Reshaping an antibody interface with bacterial CutA

The binder covers a patch of the bacterial divalent-cation tolerance protein CutA where helices, strands and loops meet. This surface mixes many acidic side chains with aromatic rings, small nonpolar groups and an arginine.

Target sequence: MNPPAPSQVLIALSTAPDEAAATAIARAMVEARVAACVNIVPQLRSIYRWRGRVEEAGEWLLLIKTAADRRTDLQRVLDELHPYEVPELVFIDVVDGLPAYLRWVLDETREGTPGTAA

Starting antibody Fv: VH: EVQLVQSGAEVKKPGESLKISCKGSGYAFHSFPTGWVRQMPGKGLEWMGDIYPKDSKTTYSEKFKVQVTISADKSISTAYLQWSSLKASDTAMYYCARVKFAERDRKHRYMDYWGQGTLVTVSS VL: DIVMTQTPLSLSVTPGQPASISCRSSQSLLHSDGDTYLHWYLQKPGQSPQLLIYKVSNRASGVPDRFSGSGSGTDFTLKISRVEAEDVGVYYCSQTLQIPITFGQGTKVEIK

Modelled complex:
């Protein structure tokens, strides 16, 4: 088999309003195999324009390692569990990486789990 | 999977107290308001109020504000609807629902997942 | 309170045919943020309500594309392009522009 192309792996960025939401989302994404790993970075300061005013909030960053073919299902999981109707979600291309790591990300994000992973 | 599971049907007499429950699972219960909706027999839906467990803030329909108490216990992911003295006119189906914020300012709510309902019958 | 009025209150539809339900609010549901806070729910027989459409025209997760919503201001419409047997039940519009949240009377949709 050919080594995985880096473009098959994406980094997704999302934010959650609190730790409970961030944790619930991250866990659900890994369990559903729409992410191989989610890093939760606490205590962000988000500064943004909202309805004509510049506002600030504390948030939690989700740094998500996923496969490009999982984007739609990842968005569905996020929409299901995120408190906001329009949560932050952007995707970043991976230009290169350790081949074994990229392969692990792809392997852990396959649909249709074999029987129990015991 | 997101689920809201309500306590079982109740048969009560006028003047009795009652507390019914709604347990949320499969999501960060604290991060979403839980709303309560009444449906009288053969009638439509009436919003009663909601609670945001993160800050314990409640919002009531003025119609129900003195009739019921809405509360939550974050440690067991459960919201409650409570009467201190039931009336026959309280006979209805009661639904809880997860409320989703439209925007960050926590206005403009809609209910995306609902419990199975709790039938409360109050008769002498 | 914002009064929500649905018409018709009952509708019998031949399977495969379109259906249309109107909802009128006693005042505009357009918010100064540019969004309109009108939603649709379906309560199938013996079941809890379920969200169909939020903010006029957005389908909730898992809702088939034969359901569509439209309208603005005070006048809104839910359309089912081809009614199927599982679409029977009572349809409610609802506003969340202001407290108290209010619902229309419901429109019962039946298969004839």
């Amino acid at each position: 088999m050919n080594p995985p192309a880096p473009s098959q792996v994406l980094i997704a960025l999302s934010t959650a309003p609190d730790e409970a939401a961030a944790t619930a989302i991250a866990r659900a994404m890994v369990e559903a195999r729409v992410a191989a790993c989610v890093n939760i970075v606490p205590q962000l300061r988000s500064i943004y324009r909202w309805r004509g005013r510049v506002e600030e909030a504390g948030e939690w960053l989700l740094l998500i390692k996923t496969a490009a073919d999982r984007r739609t299902d990842l968005q569905r999981v996020l929409d299901e569990l995120h408190p906001y109707e329009v949560p932050e979600l952007v995707f970043i291309d991976v230009v290169d990486g350790l081949p074994a790591y990229l392969r692990w990300v792809l392997d852990e994000t396959r649909e249709g789990t074999p029987g129990t992973a015991a | 999977e997101v689920q809201l599971v309500q306590s079982g049907a109740e048969v009560k007499k006028p003047g009795e107290s009652l507390k019914i429950s709604c347990k949320g699972s499969g999501y960060a219960f604290h991060s979403f308001p839980t709303g309560w909706v009444r449906q009288m027999p053969g009638k439509g839906l009436e919003w009663m109020g909601d609670i945001y467990p993160k800050d314990s803030k409640t919002t009531y329909s003025e119609k129900f504000k003195v009739q019921v108490t809405i509360s939550a216990d974050k440690s067991i992911s459960t919201a409650y609807l409570q009467w201190s003295s039931l009336k026959a006119s309280d006979t209805a189906m009661y639904y809880c629902a997860r409320v989703k914020f439209a925007e960050r300012d926590r206005k403009h709510r809609y209910m995306d997942y609902w419990g199975q309902g709790t039938l409360v019958t109050v008769s002498s | 309170d914002i009064v929500m009025t649905q018409t018709p209150l009952s509708l019998s539809v031949t399977p495969g045919q379109p259906a249309s339900i109107s909802c009128r609010s006693s005042q505009s549901l357009l918010h100064s943020d540019g969004d309109t806070y009108l939603h649709w729910y379906l309560q199938k027989p013996g079941q809890s309500p379920q969200l169909l459409i939020y903010k006029v025209s957005n389908r909730a997760s898992g809702v088939p594309d034969r359901f569509s919503g439209s309208g603005s201001g005070t006048d809104f419409t839910l359309k089912i392009s081809r009614v199927e047997a599982e679409d029977v039940g009572v349809y409610y519009c609802s506003q969340t522009l202001q407290i108290p949240i209010t619902f229309g009377q419901g429109t019962k949709v039946e298969i004839k």

Nothing here is measured in a laboratory: both the structures and the effects on binding are computed. Binder residues are marked heavy or light and numbered sequentially along each chain, not by an antibody scheme. Each variant is made from, and compared with, the working design, meaning the best one so far.

Heavy S31 hydrogen-bonds to target D18. Could heavy S31T cost the binder some of its grip?

Prediction: Yes, the grip loosens. The variant cannot be placed reliably, so its contacts are unknown. Threonine keeps the hydroxyl, but its extra methyl may disturb the bond to target D18. Serine stays.

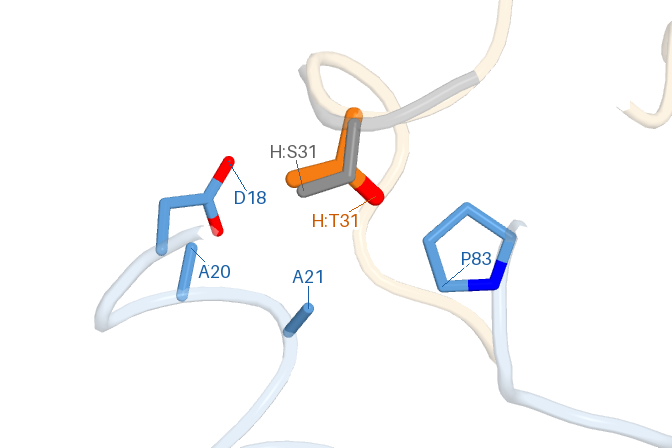
Heavy S31T near target D18, A20, A21 and P83, with the old side chain gray, the new one orange and target residues blue. Throughout, dashed lines are the polar contacts of just the one model drawn; the discussion ignores those that don't recur across predictions.

Heavy F32 rests against target L81, H82 and P83. Is heavy F32R a gain, a loss or neutral for binding?

Prediction: A large loss, and phenylalanine is kept. No dependable binding arrangement emerges. A flexible, charged arginine is probably a poor substitute for a flat ring on this largely nonpolar patch.

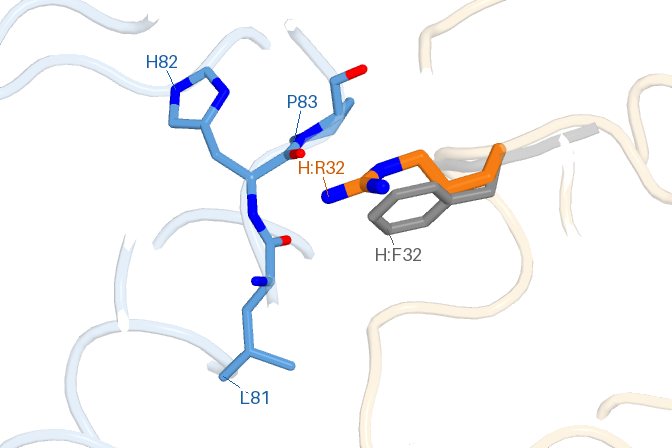
Heavy F32R, laid onto the earlier design's pose, beside target L81, H82 and P83.

Heavy H30, in the first heavy-chain binding loop, makes no lasting contact with the target. Good or bad for binding: heavy H30S?

Prediction: Good, and the swap joins the working design. Serine only grazes target A20, while heavy A28 loses contact with target A21. These contacts do not explain the gain.

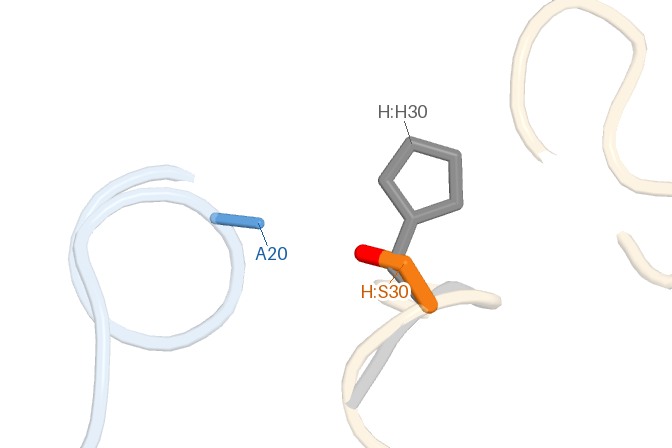
Heavy H30S beside target A20.

Heavy F32 covers target L81 to P83, heavy H108 brushes target R51, and light D33 forms a salt bridge with that arginine. Would heavy F32L + heavy H108D + light D33S be preferred over the working design?

Prediction: No, the working design binds far better. The variant's position is too uncertain to read contacts from. Losing the phenylalanine ring or the salt bridge could each hurt, but the three effects cannot be separated.

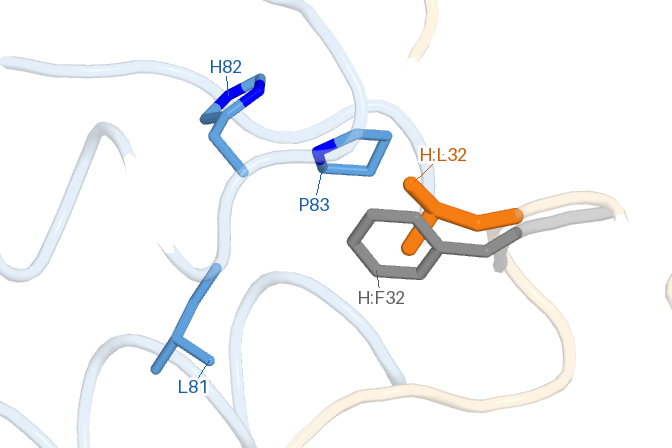
Heavy F32L beside target L81, H82 and P83.

Heavy S30 grazes target A20, and heavy S31 bonds to target D18. Heavy F101 lies against target P83 and Y84 and pairs its backbone with target P83 and E85. Heavy R104 touches target Y48 and Y84 and forms a salt bridge with target E59. Does heavy S30Y + S31E + F101W + R104V improve binding?

Prediction: No, it is a large regression and is dropped. No trustworthy complex results. Glutamate may repel target D18, valine cannot keep the salt bridge, and the larger rings may crowd the interface, though no single cause is isolated.

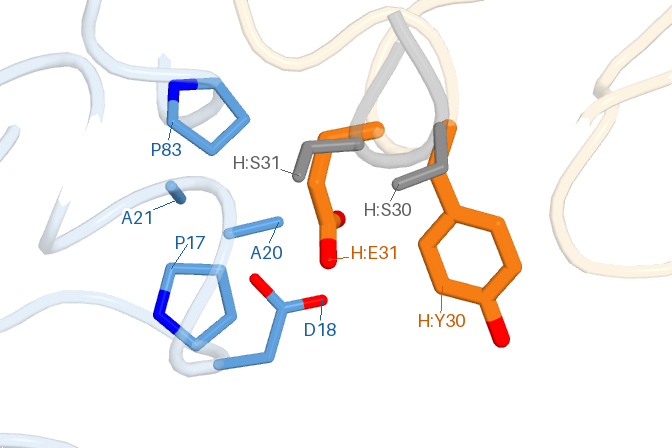
Heavy S31E + S30Y near target P17, D18, A20, A21 and P83.

In the third heavy-chain loop, heavy A102 skims target E85, heavy E103 leans on target W50, heavy R106 brushes target P17 and Y84, and heavy K107 sits near the similarly charged target R51. Should heavy A102I + E103D + R106Y + K107S bind worse than the working design?

Prediction: No, about the same, so the working design stands. Isoleucine settles against target E85, and aspartate keeps target W50 while adding a salt bridge to target R51. Serine scarcely reaches that arginine, and tyrosine finds no steady partner. The effects may be small or may cancel.

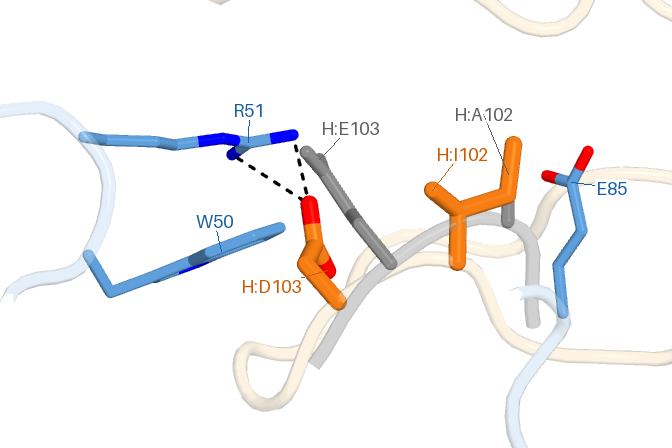
Heavy E103D + A102I with target W50, R51 and E85.

Heavy V99 has no steady target contact, while heavy A102 and Y110 only just reach target E85. Could heavy V99N + A102I + Y110F weaken the binder's hold?

Prediction: No, the hold tightens, and all three swaps carry forward. Phenylalanine now presses against target E85, isoleucine only skims it, and asparagine makes no lasting contact. Heavy R106 gains a hydrogen bond to target Y84, while heavy K100 loses its packing against target P83. Closer ring packing may help, but the credit belongs to the group.

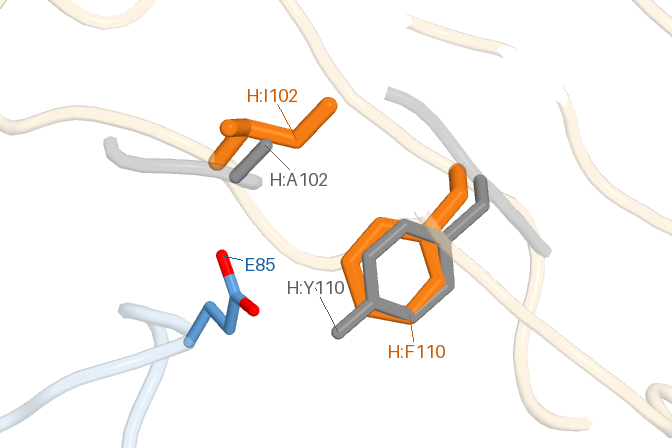
Heavy Y110F + A102I beside target E85.

Heavy F32 sits on target L81 to P83, heavy Y52 lightly touches target D18, and heavy R106 hydrogen-bonds to target Y84. Does heavy F32R + Y52D + R106Y count as a gain, a loss or neutral?

Prediction: A large loss, and nothing is kept. The variant has no reliable placement. Heavy F32R is very damaging alone, making it the likeliest cause, and an aspartate near target D18 may add repulsion.

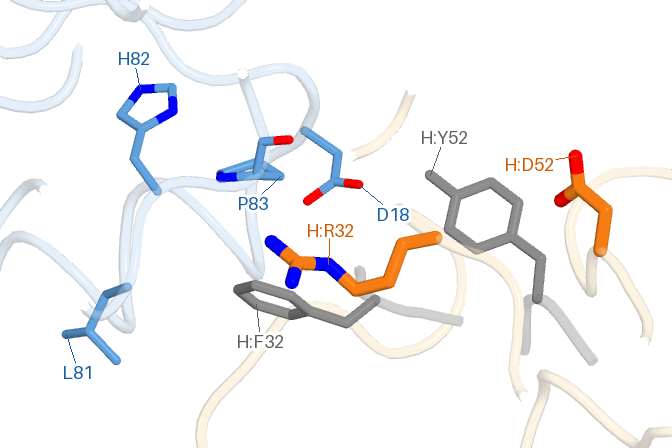
Heavy F32R + Y52D with target D18, L81, H82 and P83.

Heavy S30 grazes target A20, heavy S31 bonds to target D18, heavy I102 skims target E85, and light A60 has no steady partner on the target. Good or bad for binding: heavy S30H + heavy S31I + heavy I102D + light A60F?

Prediction: Bad, so the variant is set aside. Histidine bonds to target D18 and touches target A20, isoleucine meets target P17, A21 and P83, aspartate meets target Y84, and phenylalanine remains unengaged. Heavy R109 gains a salt bridge to target E85. However, the serine's hydrogen bond disappears, heavy K54 releases target P17 and D18, and heavy A28 leaves target A20. The new contacts apparently fail to repay those losses.

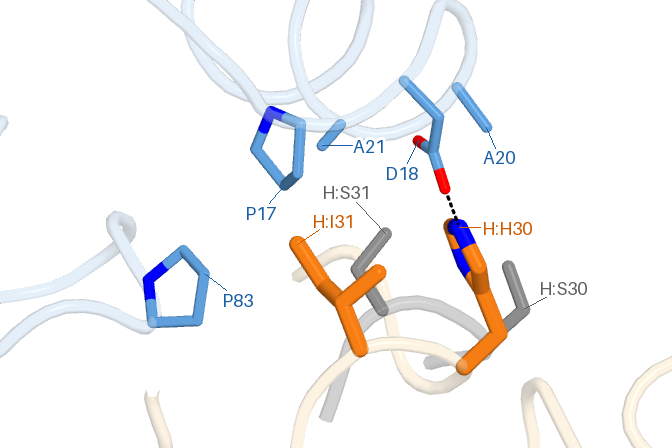
Heavy S31I + S30H near target P17, D18, A20, A21 and P83.

Heavy Y113 lies against target E80 and hydrogen-bonds to it, while light D33 and K55 form salt bridges with target R51 and E85, respectively. Would heavy Y113F + light D33T + light K55G be the better choice for engaging the target?

Prediction: No, the working design binds better and stays. Phenylalanine hardly reaches target E80, threonine touches target R51 without pairing charges, and glycine makes no steady contact. Giving up three polar links plausibly explains the decline.

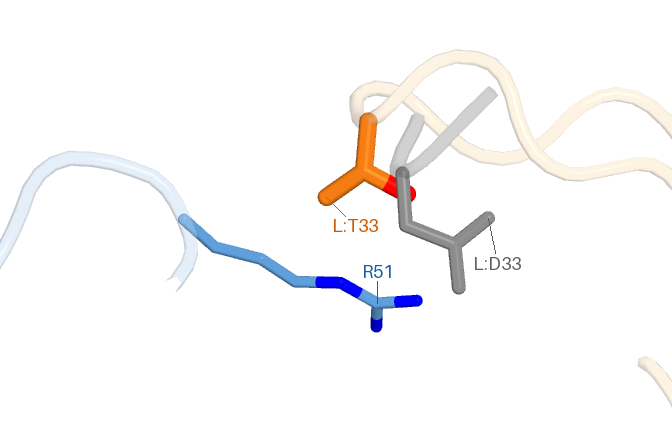
Light D33T beside target R51.

Heavy T58 and K107 lack steady target contacts, heavy E103 leans on target W50, and the framework residue light Y54 rests against target E85. Is heavy T58I + heavy E103D + heavy K107E + light Y54L an improvement in binding?

Prediction: Yes, an improvement, and it becomes the working design. The new glutamate forms a salt bridge with target R51. Aspartate and leucine keep their predecessors' contacts, and isoleucine gains none. Heavy K100 regains target P83 and heavy R104 reaches target W50, although heavy D105 nears the like-charged target E55. Reversing the charge beside an arginine is a plausible reason, but it is not tested alone.

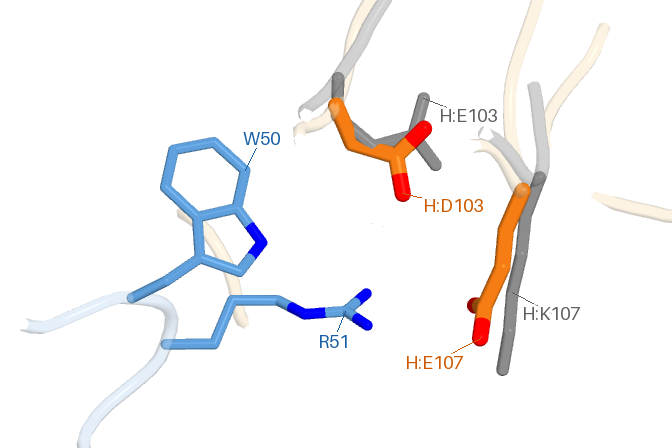
Heavy E103D + K107E with target W50 and R51.

Heavy A28 nestles against target A20, heavy R106 hydrogen-bonds to target Y84, and light H31 both touches and hydrogen-bonds to target R51. Should we expect heavy A28F + heavy R106V + light H31Q to bind worse than the working design?

Prediction: Yes, far worse, and it is discarded. Phenylalanine still meets target A20, but valine loses target Y84 and glutamine only brushes target R51. Heavy R104 leaves target W50, and heavy D103 gains backbone hydrogen bonds with target E85 while bringing like charges together. The lost hydrogen bonds, that repulsion or the ring's bulk could each contribute.

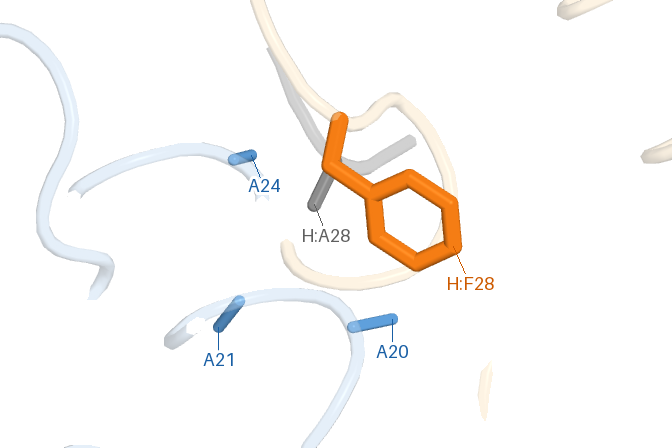
Heavy A28F near target A20, A21 and A24.

Heavy D55, in the second heavy-chain loop, has no lasting target contact. Could heavy D55N cost the binder some grip?

Prediction: No, the grip stays about as before, and aspartate is retained. Asparagine is equally unengaged, so this charge probably matters little to the interface.

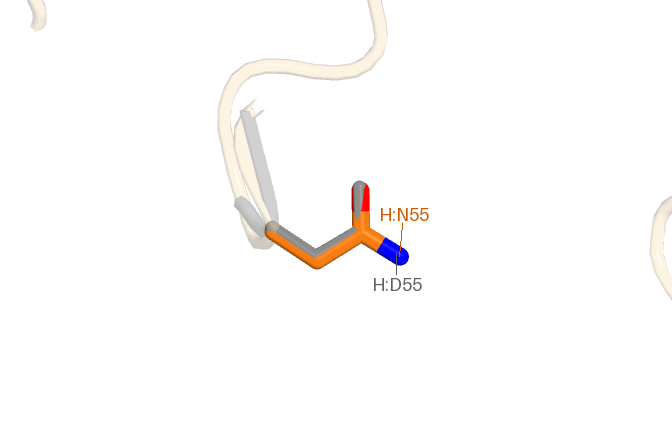
Heavy D55N, with no target residue close enough to be drawn.

Heavy F101 lies against target P83 and Y84, with backbone bonds to target P83 and E85. Light D33 now only grazes target R51, and light L54 touches target E85. Gain, loss or neutral: heavy F101Y + light D33L + light L54F?

Prediction: A loss, leaving the working design unchanged. Tyrosine keeps the backbone bonds and target Y84, leucine meets target R51, and phenylalanine meets target E85. Heavy K100 shifts its packing to target Y84 and E85, so neither it nor the tyrosine nestles against target P83, and heavy R104 loses target W50. The poorer fit around the proline may be responsible, though no swap can be singled out.

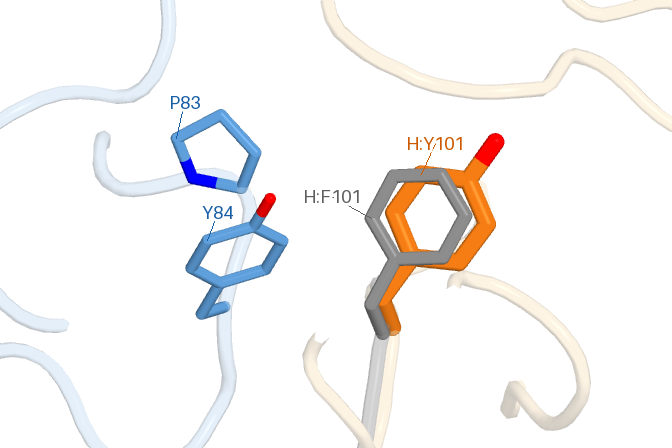
Heavy F101Y beside target P83 and Y84.

Heavy R106 hydrogen-bonds to target Y84. Good or bad for binding: heavy R106A?

Prediction: Neither, and arginine stays. Alanine has no steady contact, and light H31 and K55 lose their packing against target R51 and E85, respectively. The arginine's bond appears dispensable, suggesting that its loss alone does not explain the steep fall of the variant containing heavy R106V.

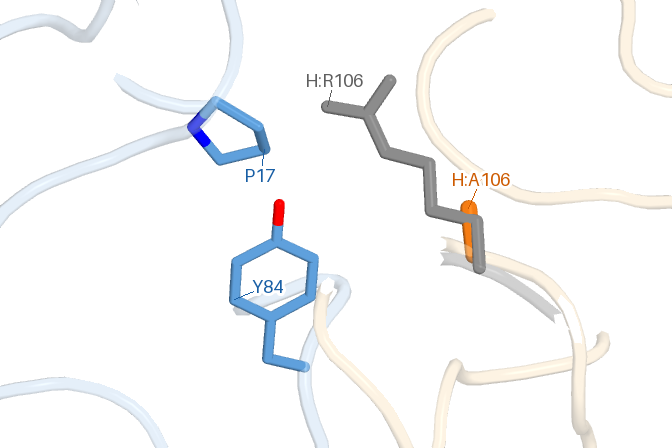
Heavy R106A near target P17 and Y84.

The best design overall combines heavy H30S + T58I + V99N + A102I + E103D + K107E + Y110F with light Y54L. It is predicted to bind far better than the start, and its interface is modelled with confidence.

Final sequence: VH: EVQLVQSGAEVKKPGESLKISCKGSGYAFSSFPTGWVRQMPGKGLEWMGDIYPKDSKITYSEKFKVQVTISADKSISTAYLQWSSLKASDTAMYYCARNKFIDRDREHRFMDYWGQGTLVTVSS VL: DIVMTQTPLSLSVTPGQPASISCRSSQSLLHSDGDTYLHWYLQKPGQSPQLLILKVSNRASGVPDRFSGSGSGTDFTLKISRVEAEDVGVYYCSQTLQIPITFGQGTKVEIK

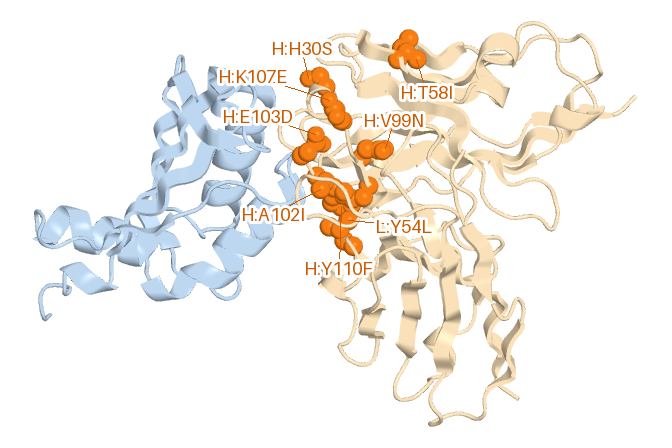
The whole final complex, with the target pale blue, the binder pale orange and side chains that differ from the start as orange spheres.

What does this target want from a binder? The predictions favor aromatic rings around target L81 to Y84, most clearly phenylalanine at heavy 32 and, less certainly, at heavy 101, whose backbone pairs with the target loop. Near target D18 and A20, they favor serines at heavy 30 and 31, each supported by a single swap.

Around that core, the predictions favor complementary polar groups, on evidence from combined swaps: tyrosine at heavy 113 for target E80, positive charges at heavy 104 and light 55 for target E59 and E85, and an acid at heavy 107 with histidine at light 31 for target R51. Nonpolar heavy F110 and light L54 flank target E85. Heavy R98 and K100 bond to the target backbone and heavy D105 pairs with target R51, but these three are never varied.

Heavy 55 and 106 appear tolerant of change. The predictions argue against arginine at heavy 32, larger side chains at heavy 31, and removing several polar links at once, and they show that added contacts need not mean better binding.